# Side-chain swaps in a nanobody modeled against CcmA

The target is the cell shape determination protein CcmA from unclassified Pelagibacteraceae, possibly a single domain of it.

Target sequence: MSIFGNKEKEQNSSEEKFTFPHASEDQVNQSTLAQDIQIHGSVEAKDYINFDGSITGTIKAKTVNLGRSSYVKGSVTADQITVEGEVDGDIQGKDVYIKSSAKIKGTIRYSNIDIQDGSIINADLTIS

Starting nanobody (the binder), numbered sequentially along the chain: QVQLQESGGGLVQPGGSLRLSCAASGSGIRILLMGWYRQTPGNQRELVATINNAGRTSYADSLKGRFTISRENAENTVYLQMNSLKPEDTAIYYCKYLLSSGTGRAYNYWGQGTQVTVSS

The two are predicted to dock like this:
């Protein structure tokens, strides 16, 4: 059962598919987890995760976007990672974008990194 | 008030070498990341090399093996050793430091740039 979530109704996608993804990419999946979600464990998707909740554990996808309300304790792994929220642990990505609202403790492993002014960085910056 | 001062640029023949330096001055400086970028007219600045606070380095793929970034531990100074220079290396070279303030917030600072010209 797919993004239609089930089809049942719900929310699952509070947004139906005709209003949500990029218009031309019918094979790109986006998983959105809103700010009221709390997870202990792992979240993995093939393509995109948009995360705004709280997790203790791991997040893995091709692209991970951590919104301003996000809190991650654990690890985030993706090819592209954008952080607007708070991470306590490890970030590992090829292209890592740290926005001015971000707060990071621990380690950031990257091939390329862009850090906006004003972010709070209490982390080791390690090229991987 | 943090200021960055690059030096070491100039005119050199193809195959030659130059060593750029960049010193950061100011009180209360805590350096998170240092790097060198370069820019040709009409183009955006491109990454050349970075070095983090633990001394780990990274280089643009096309420059691997010819350029070496290094730092002086206690002097807030970063260097770029450029060997086997080619005409396409001609550019303005900028240092960039990512610094942490006393509140833990990070800020980017750019030098004013130093010209490197490689021509016969």

All structures here are computed models of target and binder, and every binding outcome is a prediction drawn from them, not a measurement.

1. The first swap is L33D, in CDR1, where the binder's Leu33 lightly brushes target residues Tyr110, Ile113 and Leu125. The target is predicted to find this variant a far looser partner than the parent, meaning the best design so far. The model cannot place it reliably, probably because a charged carboxylate is costly to bury among these largely nonpolar side chains. The starting design remains the parent.

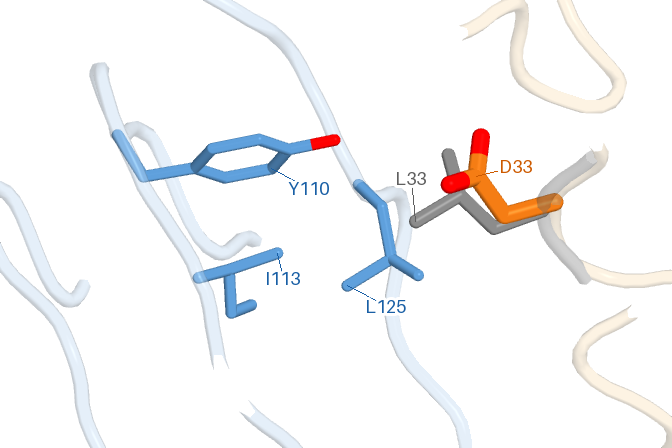
L33D overlaid on the parent's pose near target Tyr110, Ile113 and Leu125, with the old side chain gray, the new one orange and the target's residues blue. Each close-up shows one of several predicted models, with close polar atoms joined by dashes; the discussion ignores those that don't recur across predictions.

2. T50W/L98E changes the binder's Thr50 in CDR2, which grazes target Ile127, and its Leu98 in CDR3, which rests against target Ile115. The predicted grip on the target loosens sharply, and the pair is dropped. No dependable binding geometry emerges. Tryptophan may be too bulky and glutamate may be a poor neighbor for isoleucine, but this step cannot separate the two effects.

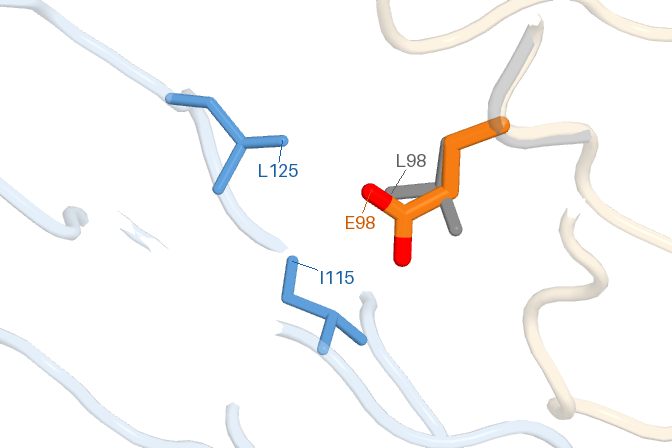
L98E overlaid on the parent's pose, with target Ile115 and Leu125.

3. T50V/N108T alters the binder's Thr50 again, beside target Ile127, along with Asn108 in CDR3. Asn108 hydrogen-bonds to the backbone of target Ile115 and engages target Asp117 through both its side chain and its backbone. The pair is predicted to be highly detrimental to binding and is discarded. The pose becomes uncertain. Threonine may be too short to reproduce the asparagine's bonds, although the loss of the hydroxyl at position 50 could also matter.

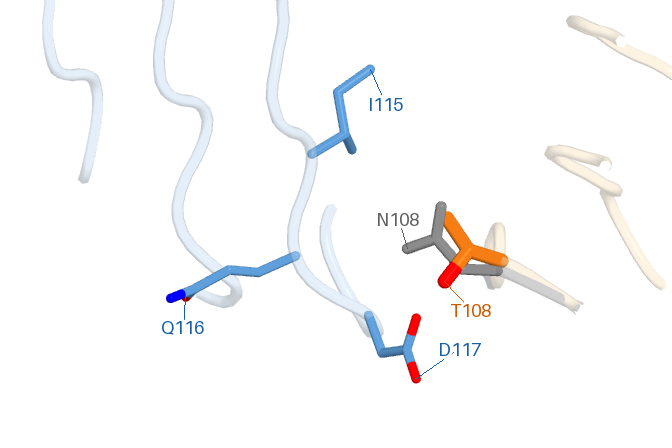
N108T overlaid on the parent's pose, with target Ile115, Gln116 and Asp117.

4. L32Y replaces the binder's Leu32, a CDR1 residue lying against target Ile121. The mutant should, by prediction, bind less avidly than the parent, and it is set aside. Its position on the target is poorly defined, so the reason is tentative: a long, rigid ring with a polar tip may not fit where leucine does.

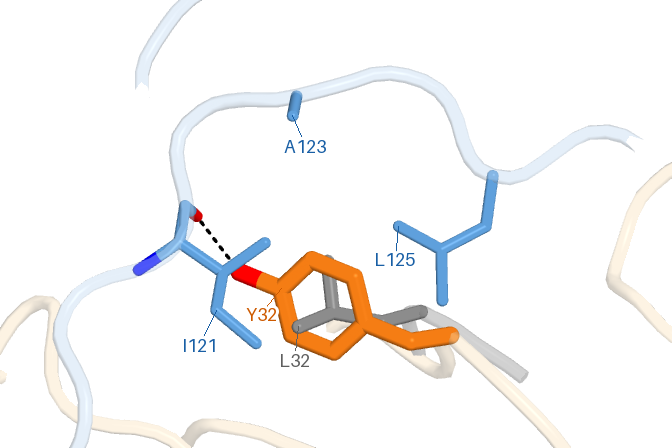
L32Y with target Ile121, Ala123 and Leu125.

5. L98F changes only the binder's Leu98, the neighbor of target Ile115. The swap leaves the nanobody a much weaker predicted binder, and leucine stays. The model finds no trustworthy arrangement for the complex. Since phenylalanine is also hydrophobic, the result suggests that this site is sensitive to size and shape.

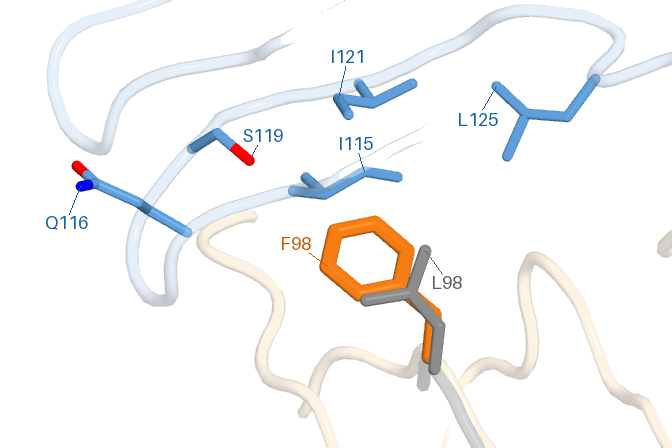
L98F with target Ile115, Gln116, Ser119, Ile121 and Leu125.

6. R105L replaces the binder's Arg105 in CDR3, which hydrogen-bonds to the backbone of target Gly118 and lies across Gly118 and Ile120. Predicted binding strength seems about level with the parent's, so the parent is retained. Leu105 keeps only the packing against Gly118, and the binder's Tyr107 loses its own contact with that glycine. The arginine's charge and hydrogen bond therefore appear dispensable.

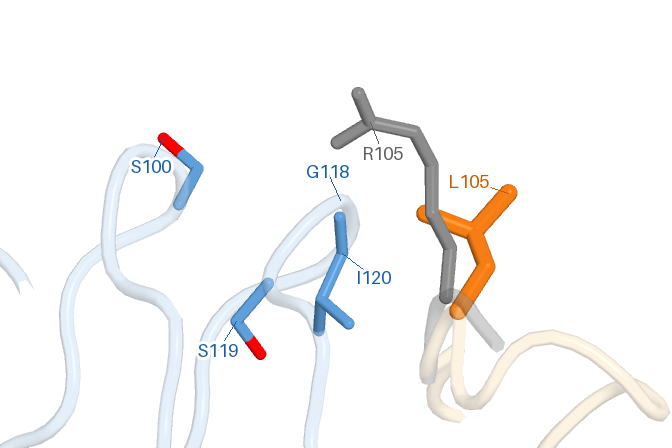
R105L with target Ser100, Gly118, Ser119 and Ile120.

7. S58G removes the side chain of the binder's Ser58, which sits in CDR2 against target Ile127. The target is expected to find this variant a tighter partner, and it becomes the parent. Gly58 makes only slight contact with Ile127, so added contact does not explain the gain. Glycine may relieve crowding, spare a hydroxyl an unfavorable nonpolar setting, or let the backbone relax.

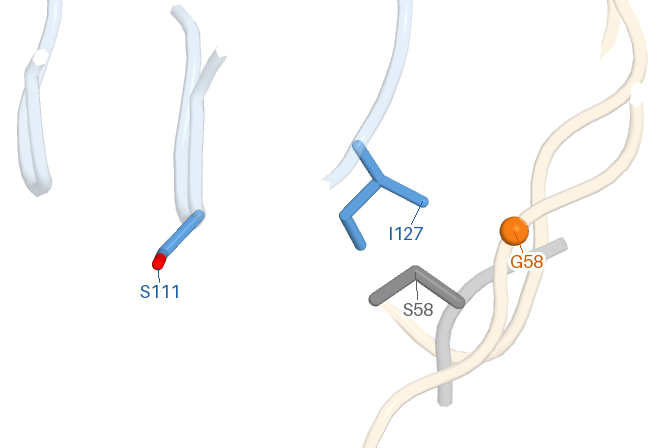
S58G with target Ser111 and Ile127.

8. N108V replaces the binder's Asn108, the hydrogen-bonding partner of target Ile115 and Asp117. The computed grip on the target loosens greatly, and the swap is rejected. The variant has no well-determined pose. Valine cannot form side-chain hydrogen bonds, and it branches close to the backbone as threonine does, so the change at position 108 could plausibly account for step 3 as well.

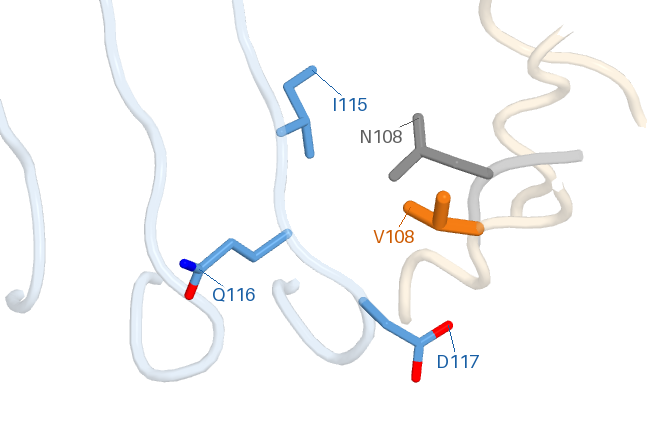
N108V with target Ile115, Gln116 and Asp117.

9. L98Q puts an uncharged amide in place of the binder's Leu98, next to target Ile115. The swap is predicted to be strongly detrimental to binding and is not kept. Again the model cannot settle on a complex. Taken with the phenylalanine and glutamate variants, this suggests that the site wants a side chain that is both nonpolar and close to leucine in shape.

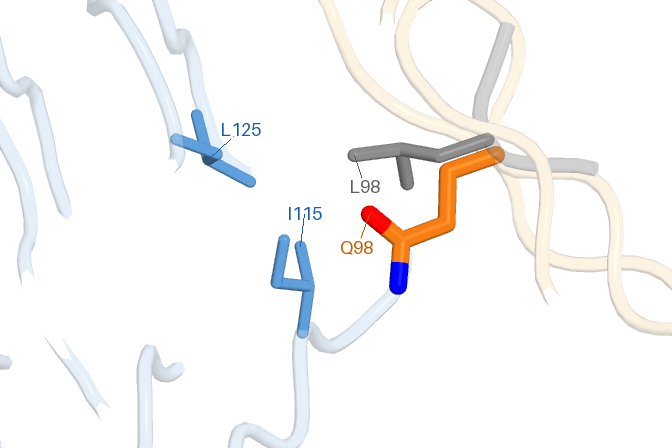
L98Q with target Ile115 and Leu125.

10. R105Y introduces an aromatic ring at the binder's Arg105, which touches target Gly118 and Ile120 and bonds to the Gly118 backbone. The mutant is expected to bind less avidly than the parent, so arginine stays. Tyr105 still touches both target residues, but the hydrogen bond disappears, as does the contact between the binder's Tyr107 and Gly118. Leucine incurs those same losses with no clear penalty, so the contacts do not explain the difference. The rigid ring may simply be harder to accommodate.

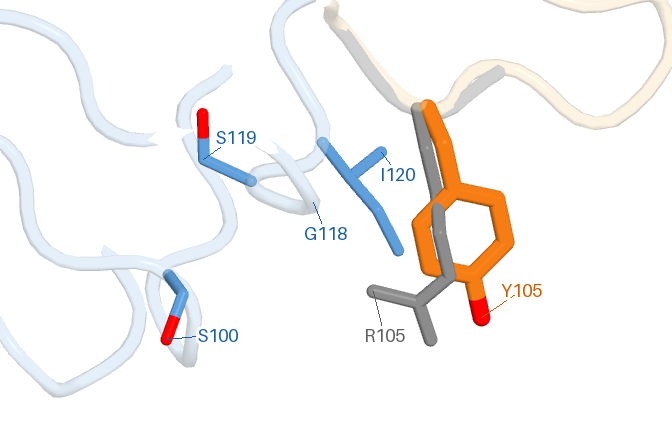
R105Y with target Ser100, Gly118, Ser119 and Ile120.

11. A54K/T57P changes two CDR2 residues of the binder, Ala54 and Thr57, neither of which has a consistent contact with the target. The pair leaves the nanobody a stronger predicted binder, and both swaps are carried forward. Lys54 reaches target Asp124, lying against it and forming a salt bridge, while Pro57 makes no lasting contact. The new charge pair is an attractive explanation, but proline could also help by stiffening the loop, and neither swap is tested alone.

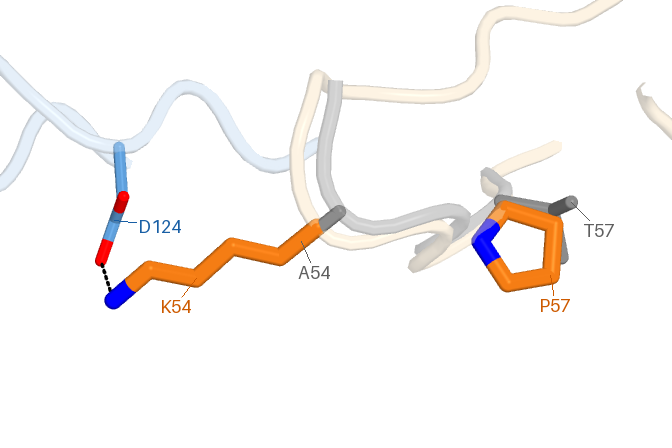
A54K/T57P with target Asp124.

12. M34A/A106W alters the binder's Met34, a CDR1 residue with no regular target contact, and Ala106 in CDR3. Ala106 forms backbone-to-backbone hydrogen bonds with target Gly118 and Ser119 and, in this parent, touches target Ile121. Predicted binding strength seems lower than the parent's, and the pair is dropped. Trp106 preserves those interactions, adds contact with target Ile120 and bonds to the Ile121 backbone, while Ala34 stays out of contact. These additions do not explain a loss. The large ring may introduce strain, or removing methionine may weaken the nanobody's own core.

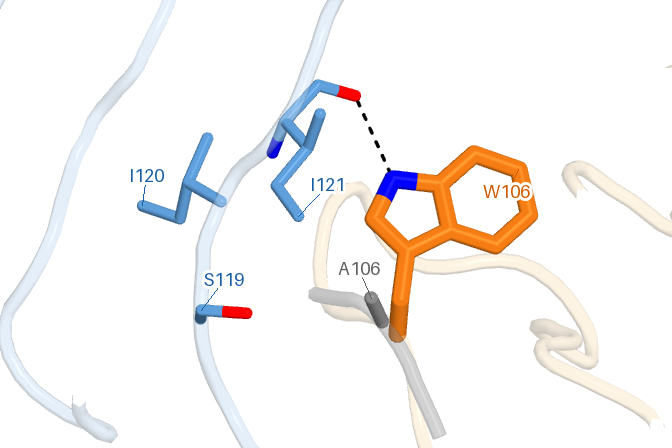
A106W with target Ser119, Ile120 and Ile121.

13. A106N changes the binder's Ala106 alone, where it pairs with the backbone of target Gly118 and Ser119 and meets Ile121. The target is predicted to find this variant a looser partner, and the parent stands. Asn106 keeps the pairing and adds a hydrogen bond to the Ser119 backbone, but both it and the binder's Leu32 lose contact with Ile121. The extra polar bond apparently fails to compensate for disturbed nonpolar packing.

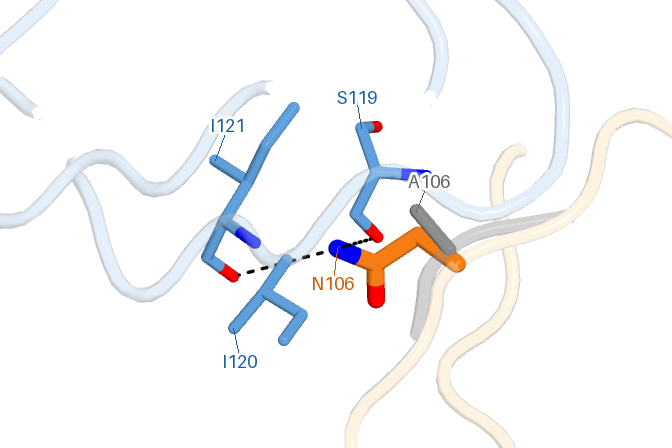
A106N with target Ser119, Ile120 and Ile121.

14. L32I exchanges the binder's Leu32, seated against target Ile121, for its isomer. The modeled grip on the target tightens, and the variant becomes the parent. Ile32 only skims target Ile121 and Leu125 in this model, while the binder's Thr50 comes to rest more firmly on target Ile127. The local contacts do not account for the gain. Moving the branch point may slightly reseat the nanobody while keeping the compact aliphatic character that tyrosine lacks.

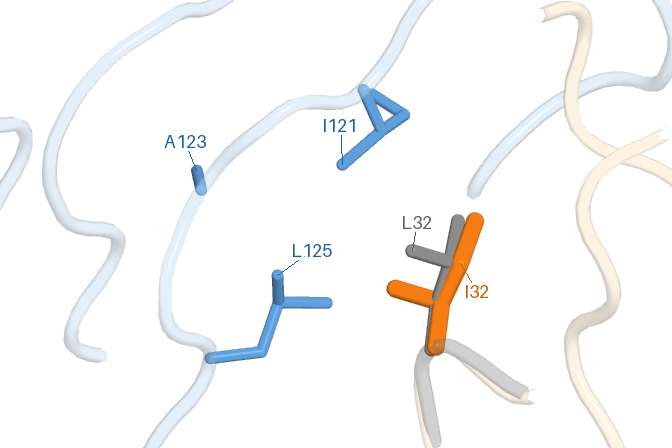
L32I with target Ile121, Ala123 and Leu125.

15. Y59V shrinks the binder's Tyr59, a CDR2 residue in marginal contact with target Ile127. The swap is predicted to be beneficial for binding and is adopted. Val59 is just as peripheral, but the binder's Thr50 shifts its packing from Ile127 to target Tyr110. Any benefit is probably indirect, with the smaller side chain letting this part of the nanobody settle differently.

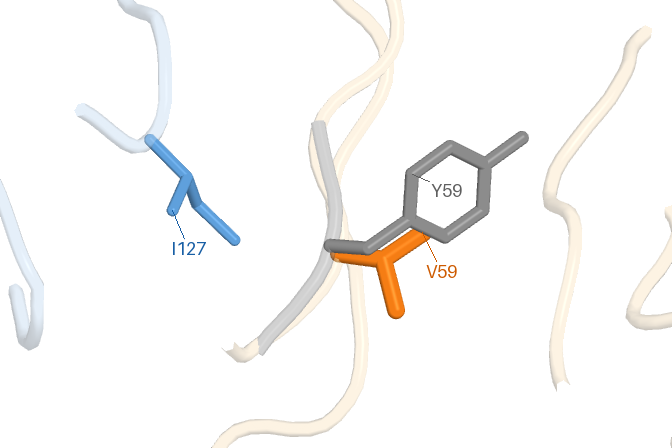
Y59V with target Ile127.

16. P57S replaces the binder's Pro57, which has no persistent contact with the target. The mutant is expected to bind about as well as the parent, and proline is retained. Ser57 makes only a glancing contact with target Thr126. The proline's rigidity thus seems unnecessary here, which supports, without proving, a role for Lys54 in step 11.

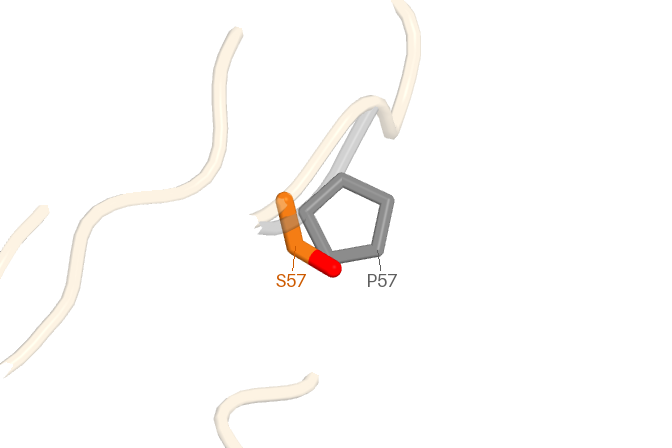
P57S, with no target residue near enough to be drawn.

17. N108D turns the amide of the binder's Asn108, bonded to target Ile115 and Asp117, into a carboxylate of nearly the same shape. The swap leaves the nanobody a far weaker predicted binder and is rejected. Asp108 keeps only its backbone bond to Asp117 and brings a negative charge close to that acidic residue. The binder's Ile32 also loses the contact it makes with target Ile121 in this parent. Repulsion probably compounds the loss of the amide's hydrogen-bond donor, a group that threonine and valine also lack.

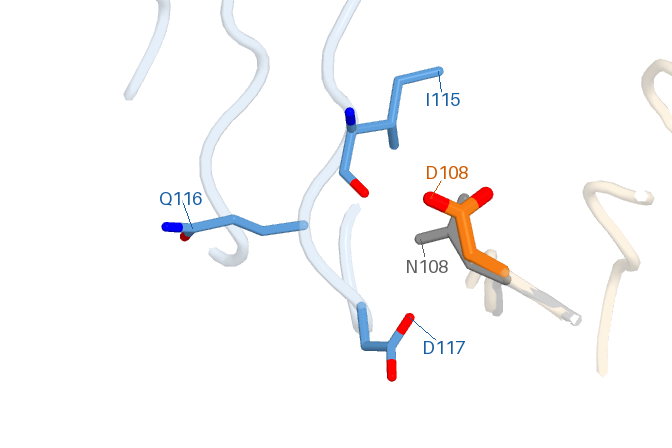
N108D with target Ile115, Gln116 and Asp117.

18. A106N is applied again, now to a parent carrying Ile32 and Val59, in which the binder's Ala106 pairs with the backbone of target Gly118 and Ser119. Predicted binding strength seems lower than the parent's, and alanine stays. Asn106 maintains the pairing, but the binder's Ile32 loses target Ile121 and its Arg105 loses target Ile120. As in step 13, asparagine appears to unsettle the neighboring hydrophobic contacts.

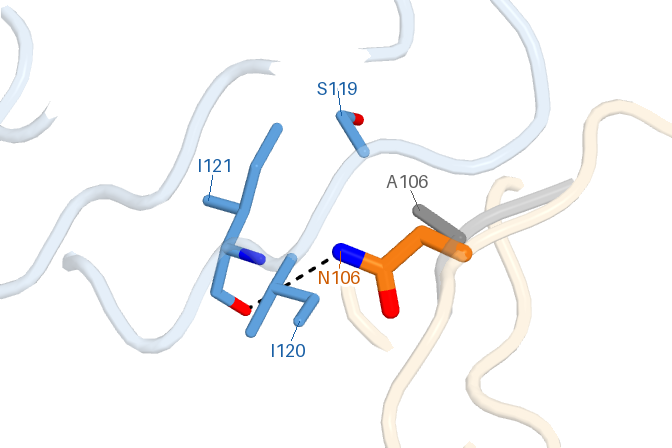
A106N in the later parent, with target Ser119, Ile120 and Ile121.

The best design overall is the one from step 15, carrying L32I/A54K/T57P/S58G/Y59V. It is predicted to bind far better than the starting nanobody, and its interface is modeled with confidence.

Final sequence: QVQLQESGGGLVQPGGSLRLSCAASGSGIRIILMGWYRQTPGNQRELVATINNKGRPGVADSLKGRFTISRENAENTVYLQMNSLKPEDTAIYYCKYLLSSGTGRAYNYWGQGTQVTVSS

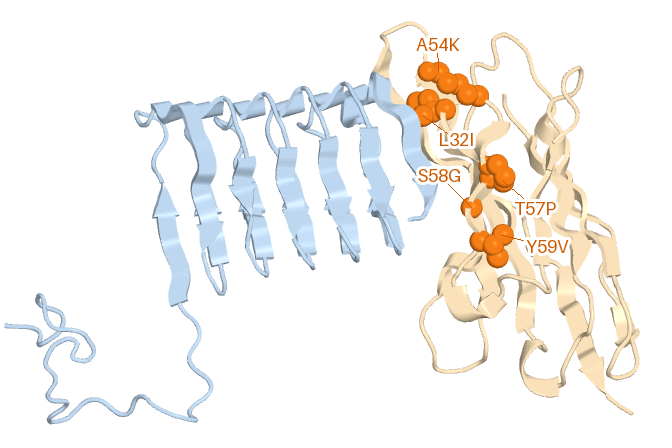
The whole final complex, with the target pale blue, the binder pale orange and the side chains that differ from the start as orange spheres.

Against this target, the predictions favor a binder that combines precise hydrogen bonding to the Ile115–Ser119 stretch with compact nonpolar side chains over the exposed strand residues. In CDR3, they favor asparagine at position 108, whose neutral amide serves target Ile115 and Asp117, and leucine at 98 against Ile115. Position 106 does best as a small alanine, its backbone paired with target Gly118 and Ser119. Position 105 accepts arginine or leucine, and the untested Tyr107 lies against target Asp117.

In CDR1, the predictions favor aliphatic residues, with Ile32 against target Ile121 and Leu33 against target Leu125. In CDR2, they favor small residues at 58 and 59 near target Ile127, and probably lysine at 54 opposite target Asp124, while 57 takes proline or serine. The final model also has the binder's Thr50 hydrogen-bonded to target Tyr110, Asn52 bonded to the backbone of target Leu125, and framework Leu47 against target Tyr110 and Ile127, though no swap tests these individually.

The predictions disfavor acidic residues at binder positions 33 and 108, valine at 108, polar residues at 98, asparagine at 106, and the aromatic rings tried at 32, 98 and 105. In these models, how well a side chain fits appears to matter more than how many contacts it adds.